# Editing a minibinder against a QdtA cupin domain protein

The target was the sugar 3,4-ketoisomerase QdtA cupin domain-containing protein from an Actinomycetota bacterium.

Target sequence: MTDSKSAMPSWARVITEADGLLGVSEFTDMPFVPQRFFWLSAIKGDAIRADHAHRTCHQMLICLAGSLTATITDIDRNVVEHTMSVGTTIHLAPQNWLELSAFSKDAVLGVLASEPYDQSEYITERSEFFGLAS

Starting minibinder: MDERRREAARRFRENLKRQSVYVDTDSDPDAGPEFAEADDAGFLYLYVAGRPFLLKITPEGRLEISELPR

Predicted complex (target, then binder):
């Protein structure tokens, strides 16, 4: 299975150590300042999660355990699918539609977000999302 | 060097000590407990999917995430 290394942010590294992996990011190099951390776990394998876009919020997605698929669609309808495994890290810039799927039973996805929870900056309708393209 | 980003890292570490961390889960009753706990240094300990993780921001402003030894 091809790792998504080419999509890995330049400011995020995963270091293989004798007893595991260490994920590292420098706040000074990140394109946003994290304000919130949350995670998803114990998600049923046929569930679709996220299924929205953010107007302004940045997120850093980090697979901490297991595996899942992140499908990212930009406002010009370009689609990139990432198979995430332990250590896979993705920067989700604003105005990208995210779908999370194919969760393994043990999957854990960690998320750092640039803004506190604010429902008003979510885009939950695909027609509205693609309407951002001009 | 961006001193505003270093200050933000210190404030994020402080906020972890005081903020609720949300678990979004379709819990399997056989999966075992899941929780998160921040210590006085602002290190966030996660116990999820039967595995212990540590998220910390070092004084130098580096985010580190790792699995702890069992």
């Amino acid at each position: 299975m091809t790792d998504s290394k080419s999509a890995m942010p330049s400011w995020a590294r995963v270091i293989t150590e004798a007893d595991g992996l260490l994920g590292v990011s420098e706040f000074t190099d990140m394109p946003f300042v994290p304000q919130r951390f949350f995670w998803l776990s114990a998600i049923k394998g046929d569930a679709i999660r996220a299924d929205h876009a953010h107007r302004t919020c940045h997120q850093m997605l980090i697979c901490l355990a297991g595996s899942l698929t992140a499908t990212i669609t930009d406002i010009d309808r370009n689609v990139v699918e990432h198979t995430m495994s332990v250590g896979t890290t993705i920067h989700l810039a604003p105005q990208n539609w995210l779908e999370l799927s194919a969760f393994s039973k043990d999957a854990v996805l960690g998320v750092l977000a640039s803004e506190p929870y604010d429902q008003s900056e979510y885009i939950t309708e695909r027609s509205e999302f693609f309407g951002l393209a001009s | 060097m961006d001193e505003r980003r270093r200050e933000a890292a210190r404030r994020f570490r402080e906020n972890l000590k005081r903020q609720s961390v949300y678990v979004d889960t379709d819990s399997d009753p056989d999966a075992g407990p899941e929780f998160a706990e921040a210590d006085d240094a602002g290190f966030l300990y996660l116990y999820v999917a039967g595995r212990p993780f540590l998220l910390k921001i070092t004084p130098e402003g580096r985010l580190e995430i790792s699995e702890l030894p069992r």

Every structure and binding outcome here was computed, and none was measured in an experiment.

1. E34L made the binder a worse predicted partner for the target than its parent, the starting design. In a binder loop, E34 had formed a hydrogen bond with the target's S41. Leucine's side chain cannot make that bond, which may explain the loss, but the mutant's placement on the target was too uncertain to show it.

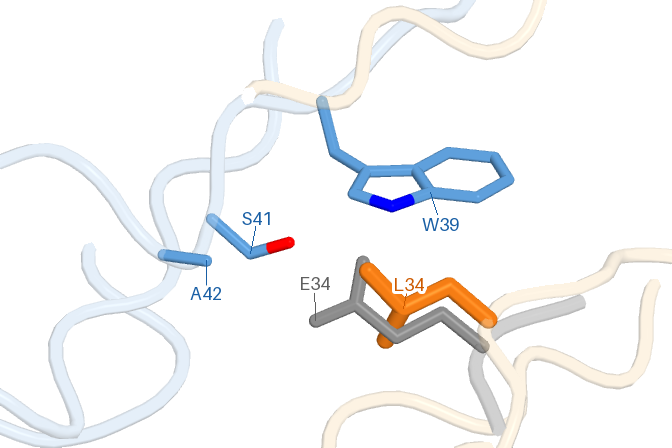
E34L beside the target's W39, S41 and A42, with the old side chain in gray, the new one in orange and target residues in blue. Here and below, any dashes link polar atoms that lie close in one sampled model; the text counts only contacts that most of the models share.

2. The outcome of P29E was a gain in predicted binding, and this mutant became the parent. Neither proline nor glutamate at this loop position kept up a contact with the target, although elsewhere the binder's I65 came to rest against the target's I62. Removing proline may have let the loop relax, but the contacts did not explain the gain.

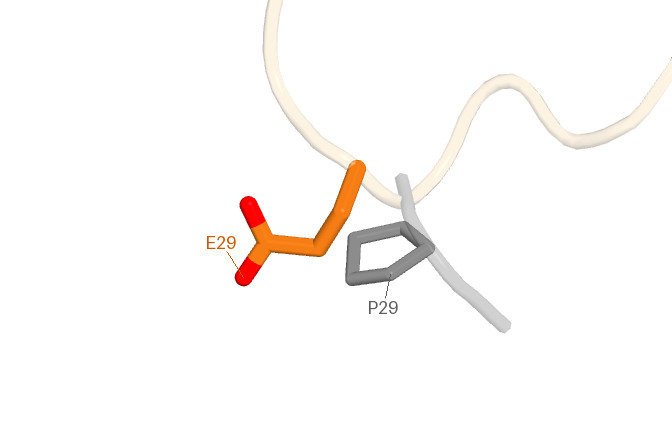
P29E, with no target residue near enough to draw.

3. When the binder carried L55F, its predicted affinity fell sharply, and the edit was dropped. L55, on the binder's fourth strand, had lain against the target's F37. Phenylalanine is also hydrophobic, but it is larger and more rigid, so crowding was a plausible cause. The mutant could not be placed reliably enough to check.

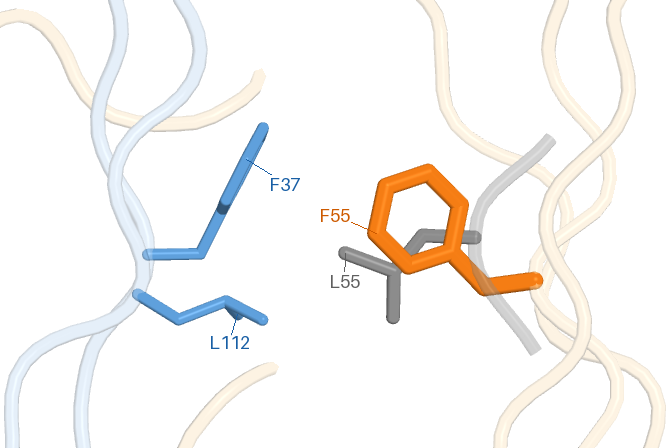
L55F with the target's F37 and L112.

4. Relative to the parent, A9V/E67M made the modelled interaction stronger, and both edits were carried forward. In the binder's helix, V9 kept alanine's contact with the target's F27 and also reached V33. On the fifth strand, E67 had only grazed the target's L21, whereas M67 formed a backbone hydrogen bond with it and nestled among L21, L64, V86 and G87. The binder's A8 and N15 also gained hydrogen bonds to the target's Q35, though its R5 and Y22 lost some packing. Both edits put more nonpolar surface against nonpolar target residues, but their shares of the gain could not be separated.

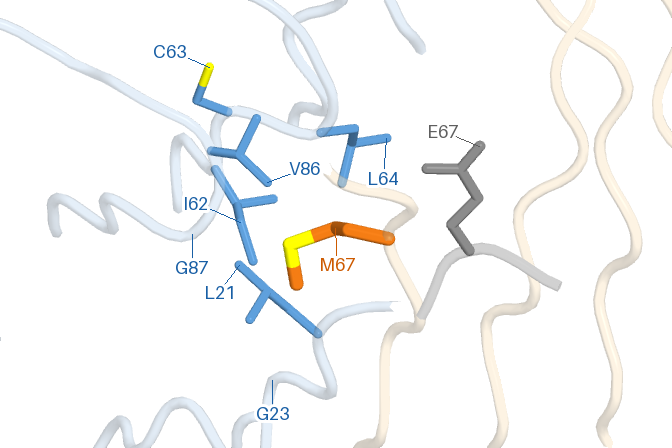
E67M among the target's L21, G23, I62, C63, L64, V86 and G87.

5. D26E was probably a neutral change, by prediction, so the parent stayed. The binder's loop residue D26 had formed a salt bridge with the target's R49. Glutamate kept the bridge and also leaned against the arginine. The site appeared to tolerate a longer side chain that preserved the negative charge.

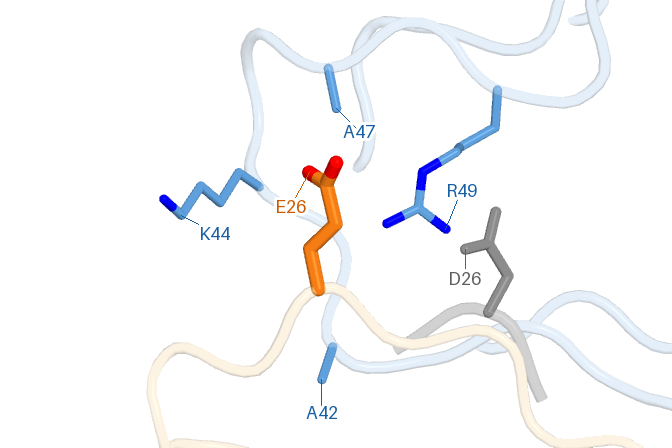
D26E near the target's A42, K44, A47 and R49, with the old binder laid onto the new pose.

6. For this binder, V48L helped predicted binding, and it joined the parent. From the third strand, leucine touched the same target residues as valine had, W39 and V108, while the binder's nearby L46 lost contact with W39. The longer side chain may have filled the space beside the tryptophan more snugly, although no new contact accounted for the gain.

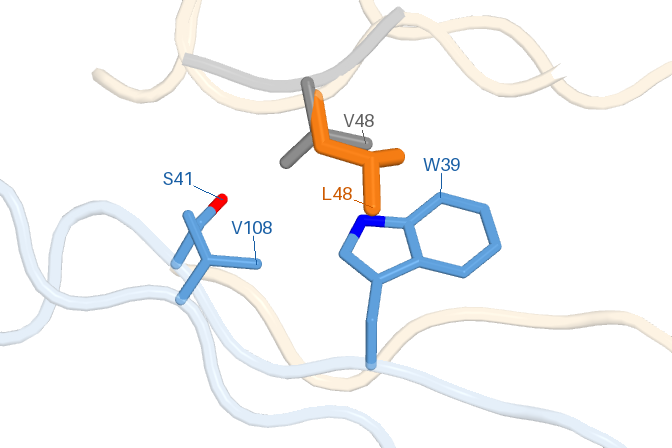
V48L with the target's W39, S41 and V108.

7. F12L/D26S made the binder much worse in the predictions and was discarded. From the helix, F12 had spanned the target's F27, P34, Q35 and L112, but leucine reached only P34. S26 still hydrogen-bonded to the target's R49, yet it lacked aspartate's salt bridge, backbone pairing with W39 and contact with L40. The binder's R5 and V9 also came away from the target's V33. Either the smaller hydrophobe or the missing charge could have been responsible.

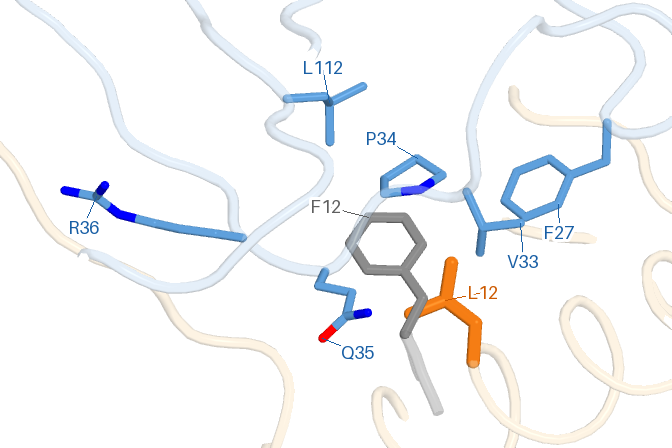
F12L with the target's F27, V33, P34, Q35, R36 and L112.

8. The outcome of S27V/I65A was a large loss of predicted binding, and neither edit was kept. The binder's loop residue S27 had hydrogen-bonded to both the backbone and the side chain of the target's S41, while valine merely brushed S41 and A42. On the fifth strand, A65 retained the backbone bond to the target's G23. Losing the serine hydroxyl was the more visible change, but shrinking the isoleucine may also have left a hollow.

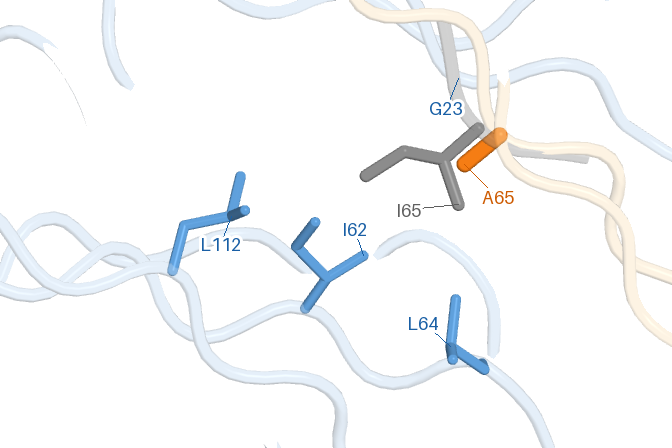
I65A with the target's G23, I62, L64 and L112.

9. With R5E/L48V in the binder, expected affinity dropped steeply, and the parent was retained. From the helix, R5 had hydrogen-bonded to the backbone of the target's F27 and M30 and rested against T28 and V33. Glutamate, which cannot donate hydrogen bonds to backbone carbonyls as arginine can, only skimmed F27 and T28. V48 still met the target's W39 and V108, but it undid an earlier gain, so the loss could not be assigned to R5E alone.

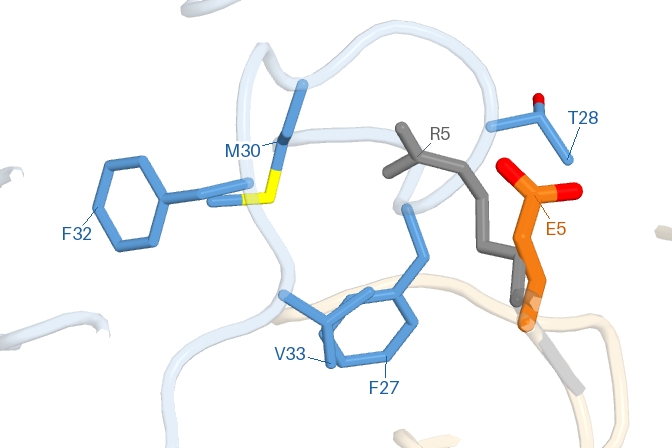
R5E with the target's F27, T28, M30, F32 and V33.

10. Compared with the parent, A49R weakened the modelled interaction and was set aside. This binder loop alanine had sat at the fringe of the target's S41 and V108. Arginine pressed against S41, A42 and V108 and hydrogen-bonded to the backbone of the target's K105. Those added contacts did not explain the decline, though confining a long, charged side chain near a lysine may have cost more than it returned.

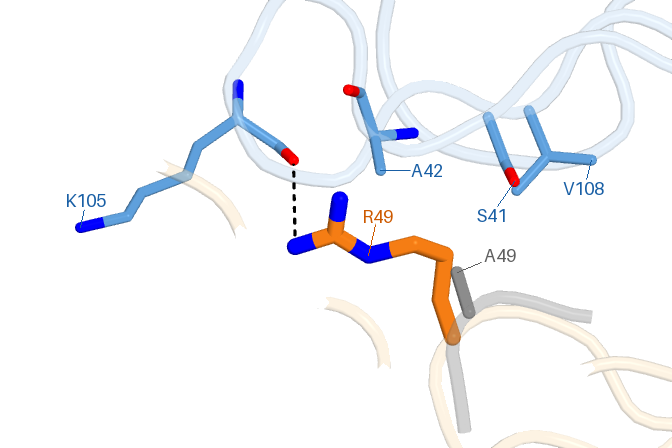
A49R beside the target's S41, A42, K105 and V108.

11. N15S probably gave a worse binder, according to the prediction, and was not kept. The amide of N15, in the binder's helix, had hydrogen-bonded to the backbone and side chain of the target's Q35. Serine hardly reached that residue. It is polar too, but it seemed too short to bridge the same gap.

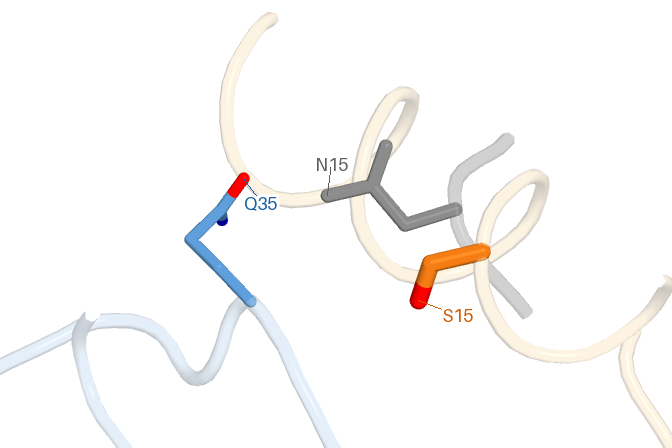
N15S with the target's Q35.

12. L55R/G61A severely hindered predicted binding, so the parent stood. The binder's L55 had rested on the target's F37, and G61, on the fifth strand, had paired its backbone with the target's F27. The mutant had no trustworthy placement, so its contacts could not be read. Like phenylalanine before it, arginine may have fitted poorly in leucine's space, this time adding a charge. The methyl group at position 61 could equally have disturbed the strand pairing.

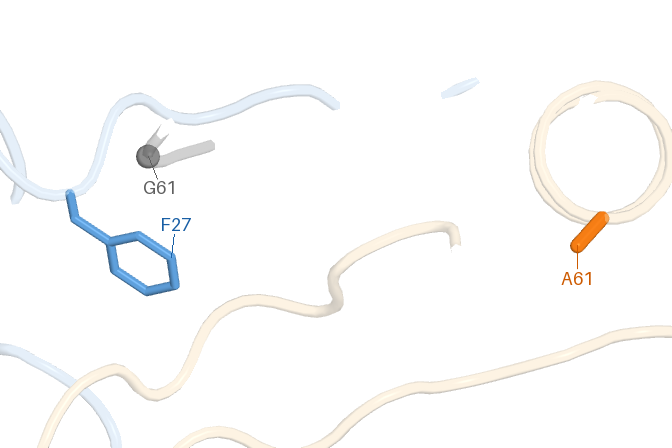
G61A near the target's F27, with the mutant laid onto the earlier design's pose.

13. T25M left the binder a poorer predicted partner and was rejected. On the first strand, T25 had lain against the target's W39 and hydrogen-bonded to both its backbone and its side chain. Methionine held no lasting contact with the target. The position seemed to need threonine's compact shape and hydroxyl more than extra hydrophobic bulk.

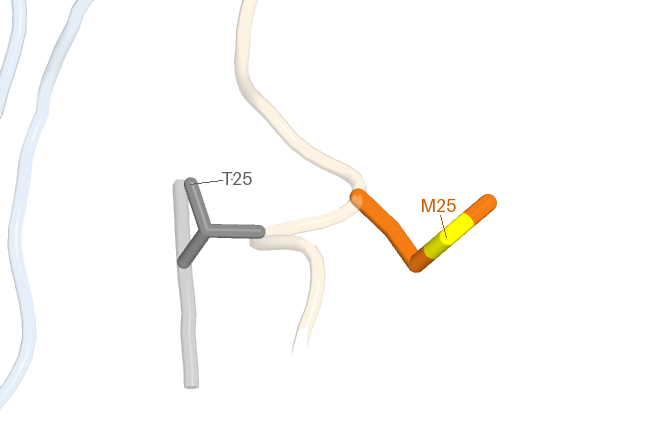
T25M, with the old binder laid onto the new pose and no target residue near enough to draw.

14. R11Y resulted in a large loss of computed binding and was not carried forward. The binder's R11 had lain along the target's Q35, which tyrosine scarcely met. Its helix neighbors suffered too: A8 and N15 lost hydrogen bonds to Q35, and V9 left the target's V33. A stiff ring in place of a flexible, charged chain may have shifted how the helix sat.

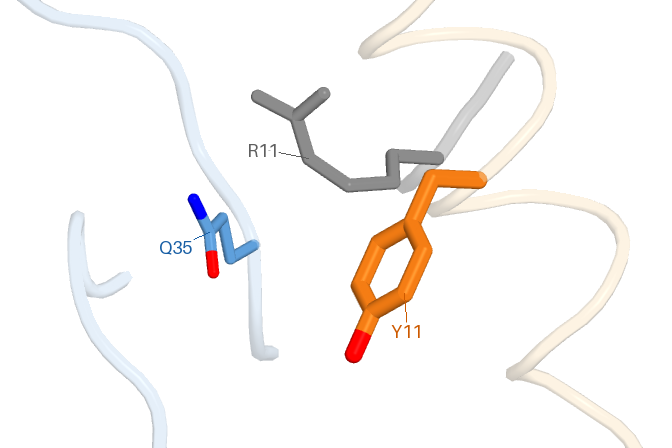
R11Y with the target's Q35.

15. When the binder carried D28I, its predicted affinity fell a long way, and the parent stayed. In the binder's loop, D28 had paired its backbone with the target's S41, touched A42 and I43, and formed a salt bridge with R49. Isoleucine maintained none of these, and the binder's D26 lost its own bridge to R49. The aspartate apparently helped hold this stretch of loop against the target.

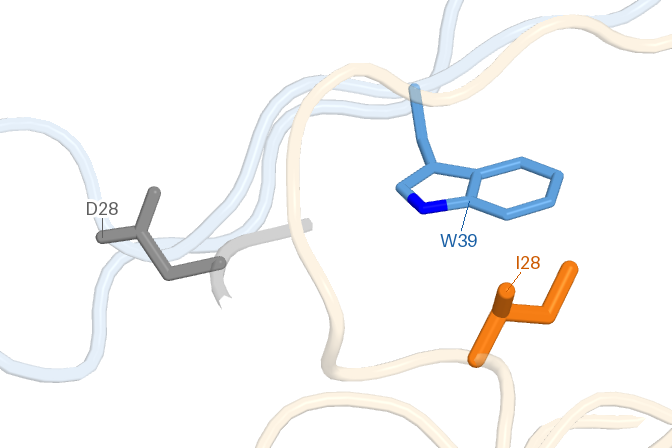
D28I and the target's W39, with the old binder laid onto the new pose.

16. Relative to the parent, S27M made the predicted interaction weaker, and it was dropped. Like valine at this loop position, methionine gave up serine's hydrogen bonds to the target's S41 and made only glancing contact with S41 and A42. Because this edit came alone, it gave better grounds for thinking that the small hydroxyl side chain mattered.

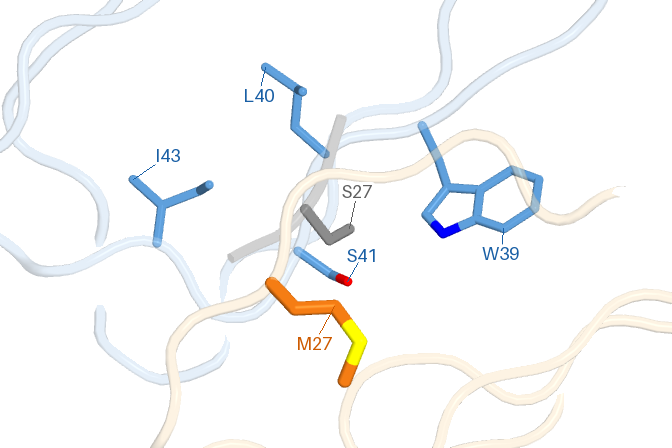
S27M with the target's W39, L40, S41 and I43.

17. V9A/M67E was predicted to be a far worse binder, and the parent kept V9 and M67. Alanine made only faint contact with the target's F27 and none with V33. Glutamate preserved the backbone bond to the target's L21 but lost the packing against L21, L64, V86 and G87. The binder's R5 also lost its hydrogen bonds to the target's backbone. This reversal supported the value of the pair, again without telling the edits apart.

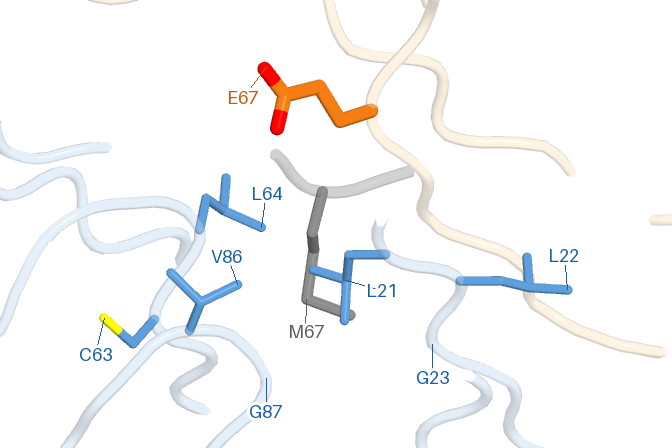
M67E among the target's L21, L22, G23, C63, L64, V86 and G87.

18. For this binder, D26I hindered predicted binding and was discarded. Aspartate's salt bridge to the target's R49 and backbone pairing with W39 both disappeared, leaving isoleucine loosely beside S41, I43 and R49. Since glutamate had been tolerated here and serine had been part of a weaker mutant, the simplest reading was that this position favored a negative charge.

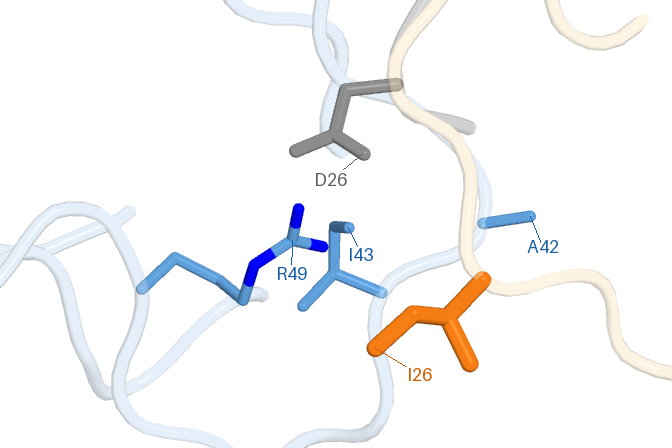
D26I near the target's A42, I43 and R49, with the old binder laid onto the new pose.

19. A8Q/F53L made the binder worse in the predictions, and neither edit was adopted. In the helix, glutamine kept alanine's contact with the target's V33 and its backbone hydrogen bond to Q35. On the fourth strand, F53 had reached the target's L64, while leucine found no consistent partner. The lost aromatic contact was the likelier cause, though neither edit was tried alone.

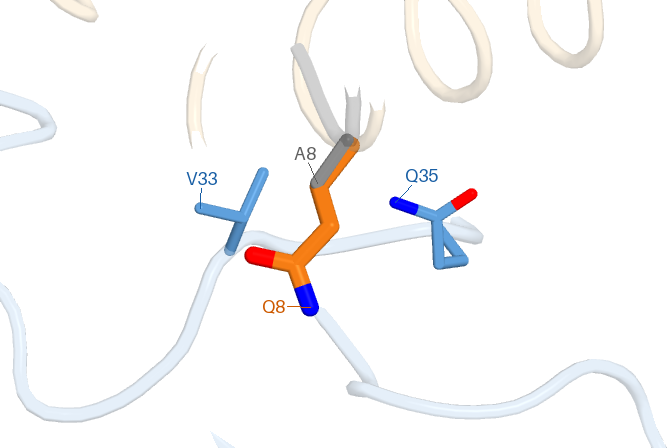
A8Q with the target's V33 and Q35.

The best design overall was the one reached with the sixth mutant, carrying A9V/P29E/V48L/E67M. It was predicted to bind far better than the starting design, with a confidently modelled interface.

Final minibinder: MDERRREAVRRFRENLKRQSVYVDTDSDEDAGPEFAEADDAGFLYLYLAGRPFLLKITPEGRLEISMLPR

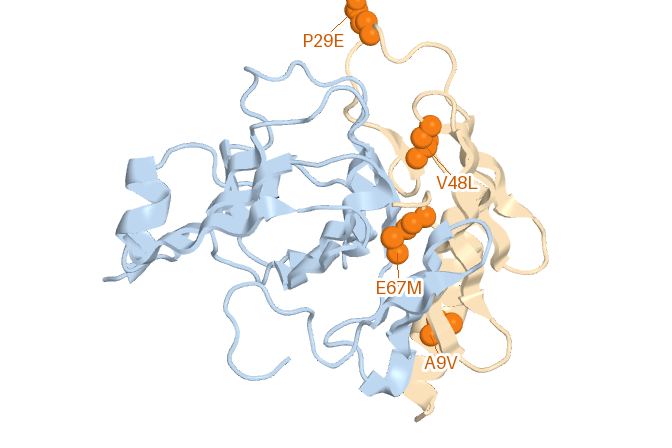
The whole final complex, with the target in pale blue, the binder in pale orange and side chains that differ from the start as orange spheres.

Against this target, the predictions favored a binder that paired its backbone with the target's along two stretches. Binder residues 22 to 28 followed the target's F37 to S41, while G61, L63, I65 and M67 paired with the target's F27, S25, G23 and L21. The first stretch favored short polar side chains: threonine at 25 for the target's W39, serine at 27 for S41, and acids at 26 and 28 for R49, with either aspartate or glutamate serving at 26. The binder's nearby E34 also hydrogen-bonded to the target's W39 and S41. Each hydrophobic replacement tried alone at these positions lowered predicted binding.

The target's nonpolar patches favored hydrophobic side chains of the appropriate size: leucine at binder position 48 for W39 and V108, and leucine at 55 for F37. Paired edits also supported valine at 9 for the target's F27 and V33, methionine at 67 for the patch around L21, L64 and V86, and, less firmly, phenylalanine at 12 and 53. On the binder's helix, the predictions favored keeping R11 and N15 against the target's Q35, and probably R5 against the backbone of F27 and M30.

Away from the contacts, glutamate was preferred to proline at binder position 29, for reasons that remained unclear. The changes to avoid were hydrophobic swaps in the polar stretch, a ring at 11 or 55, a shorter side chain at 15, and arginine at 49, where extra contacts still came with weaker predicted binding.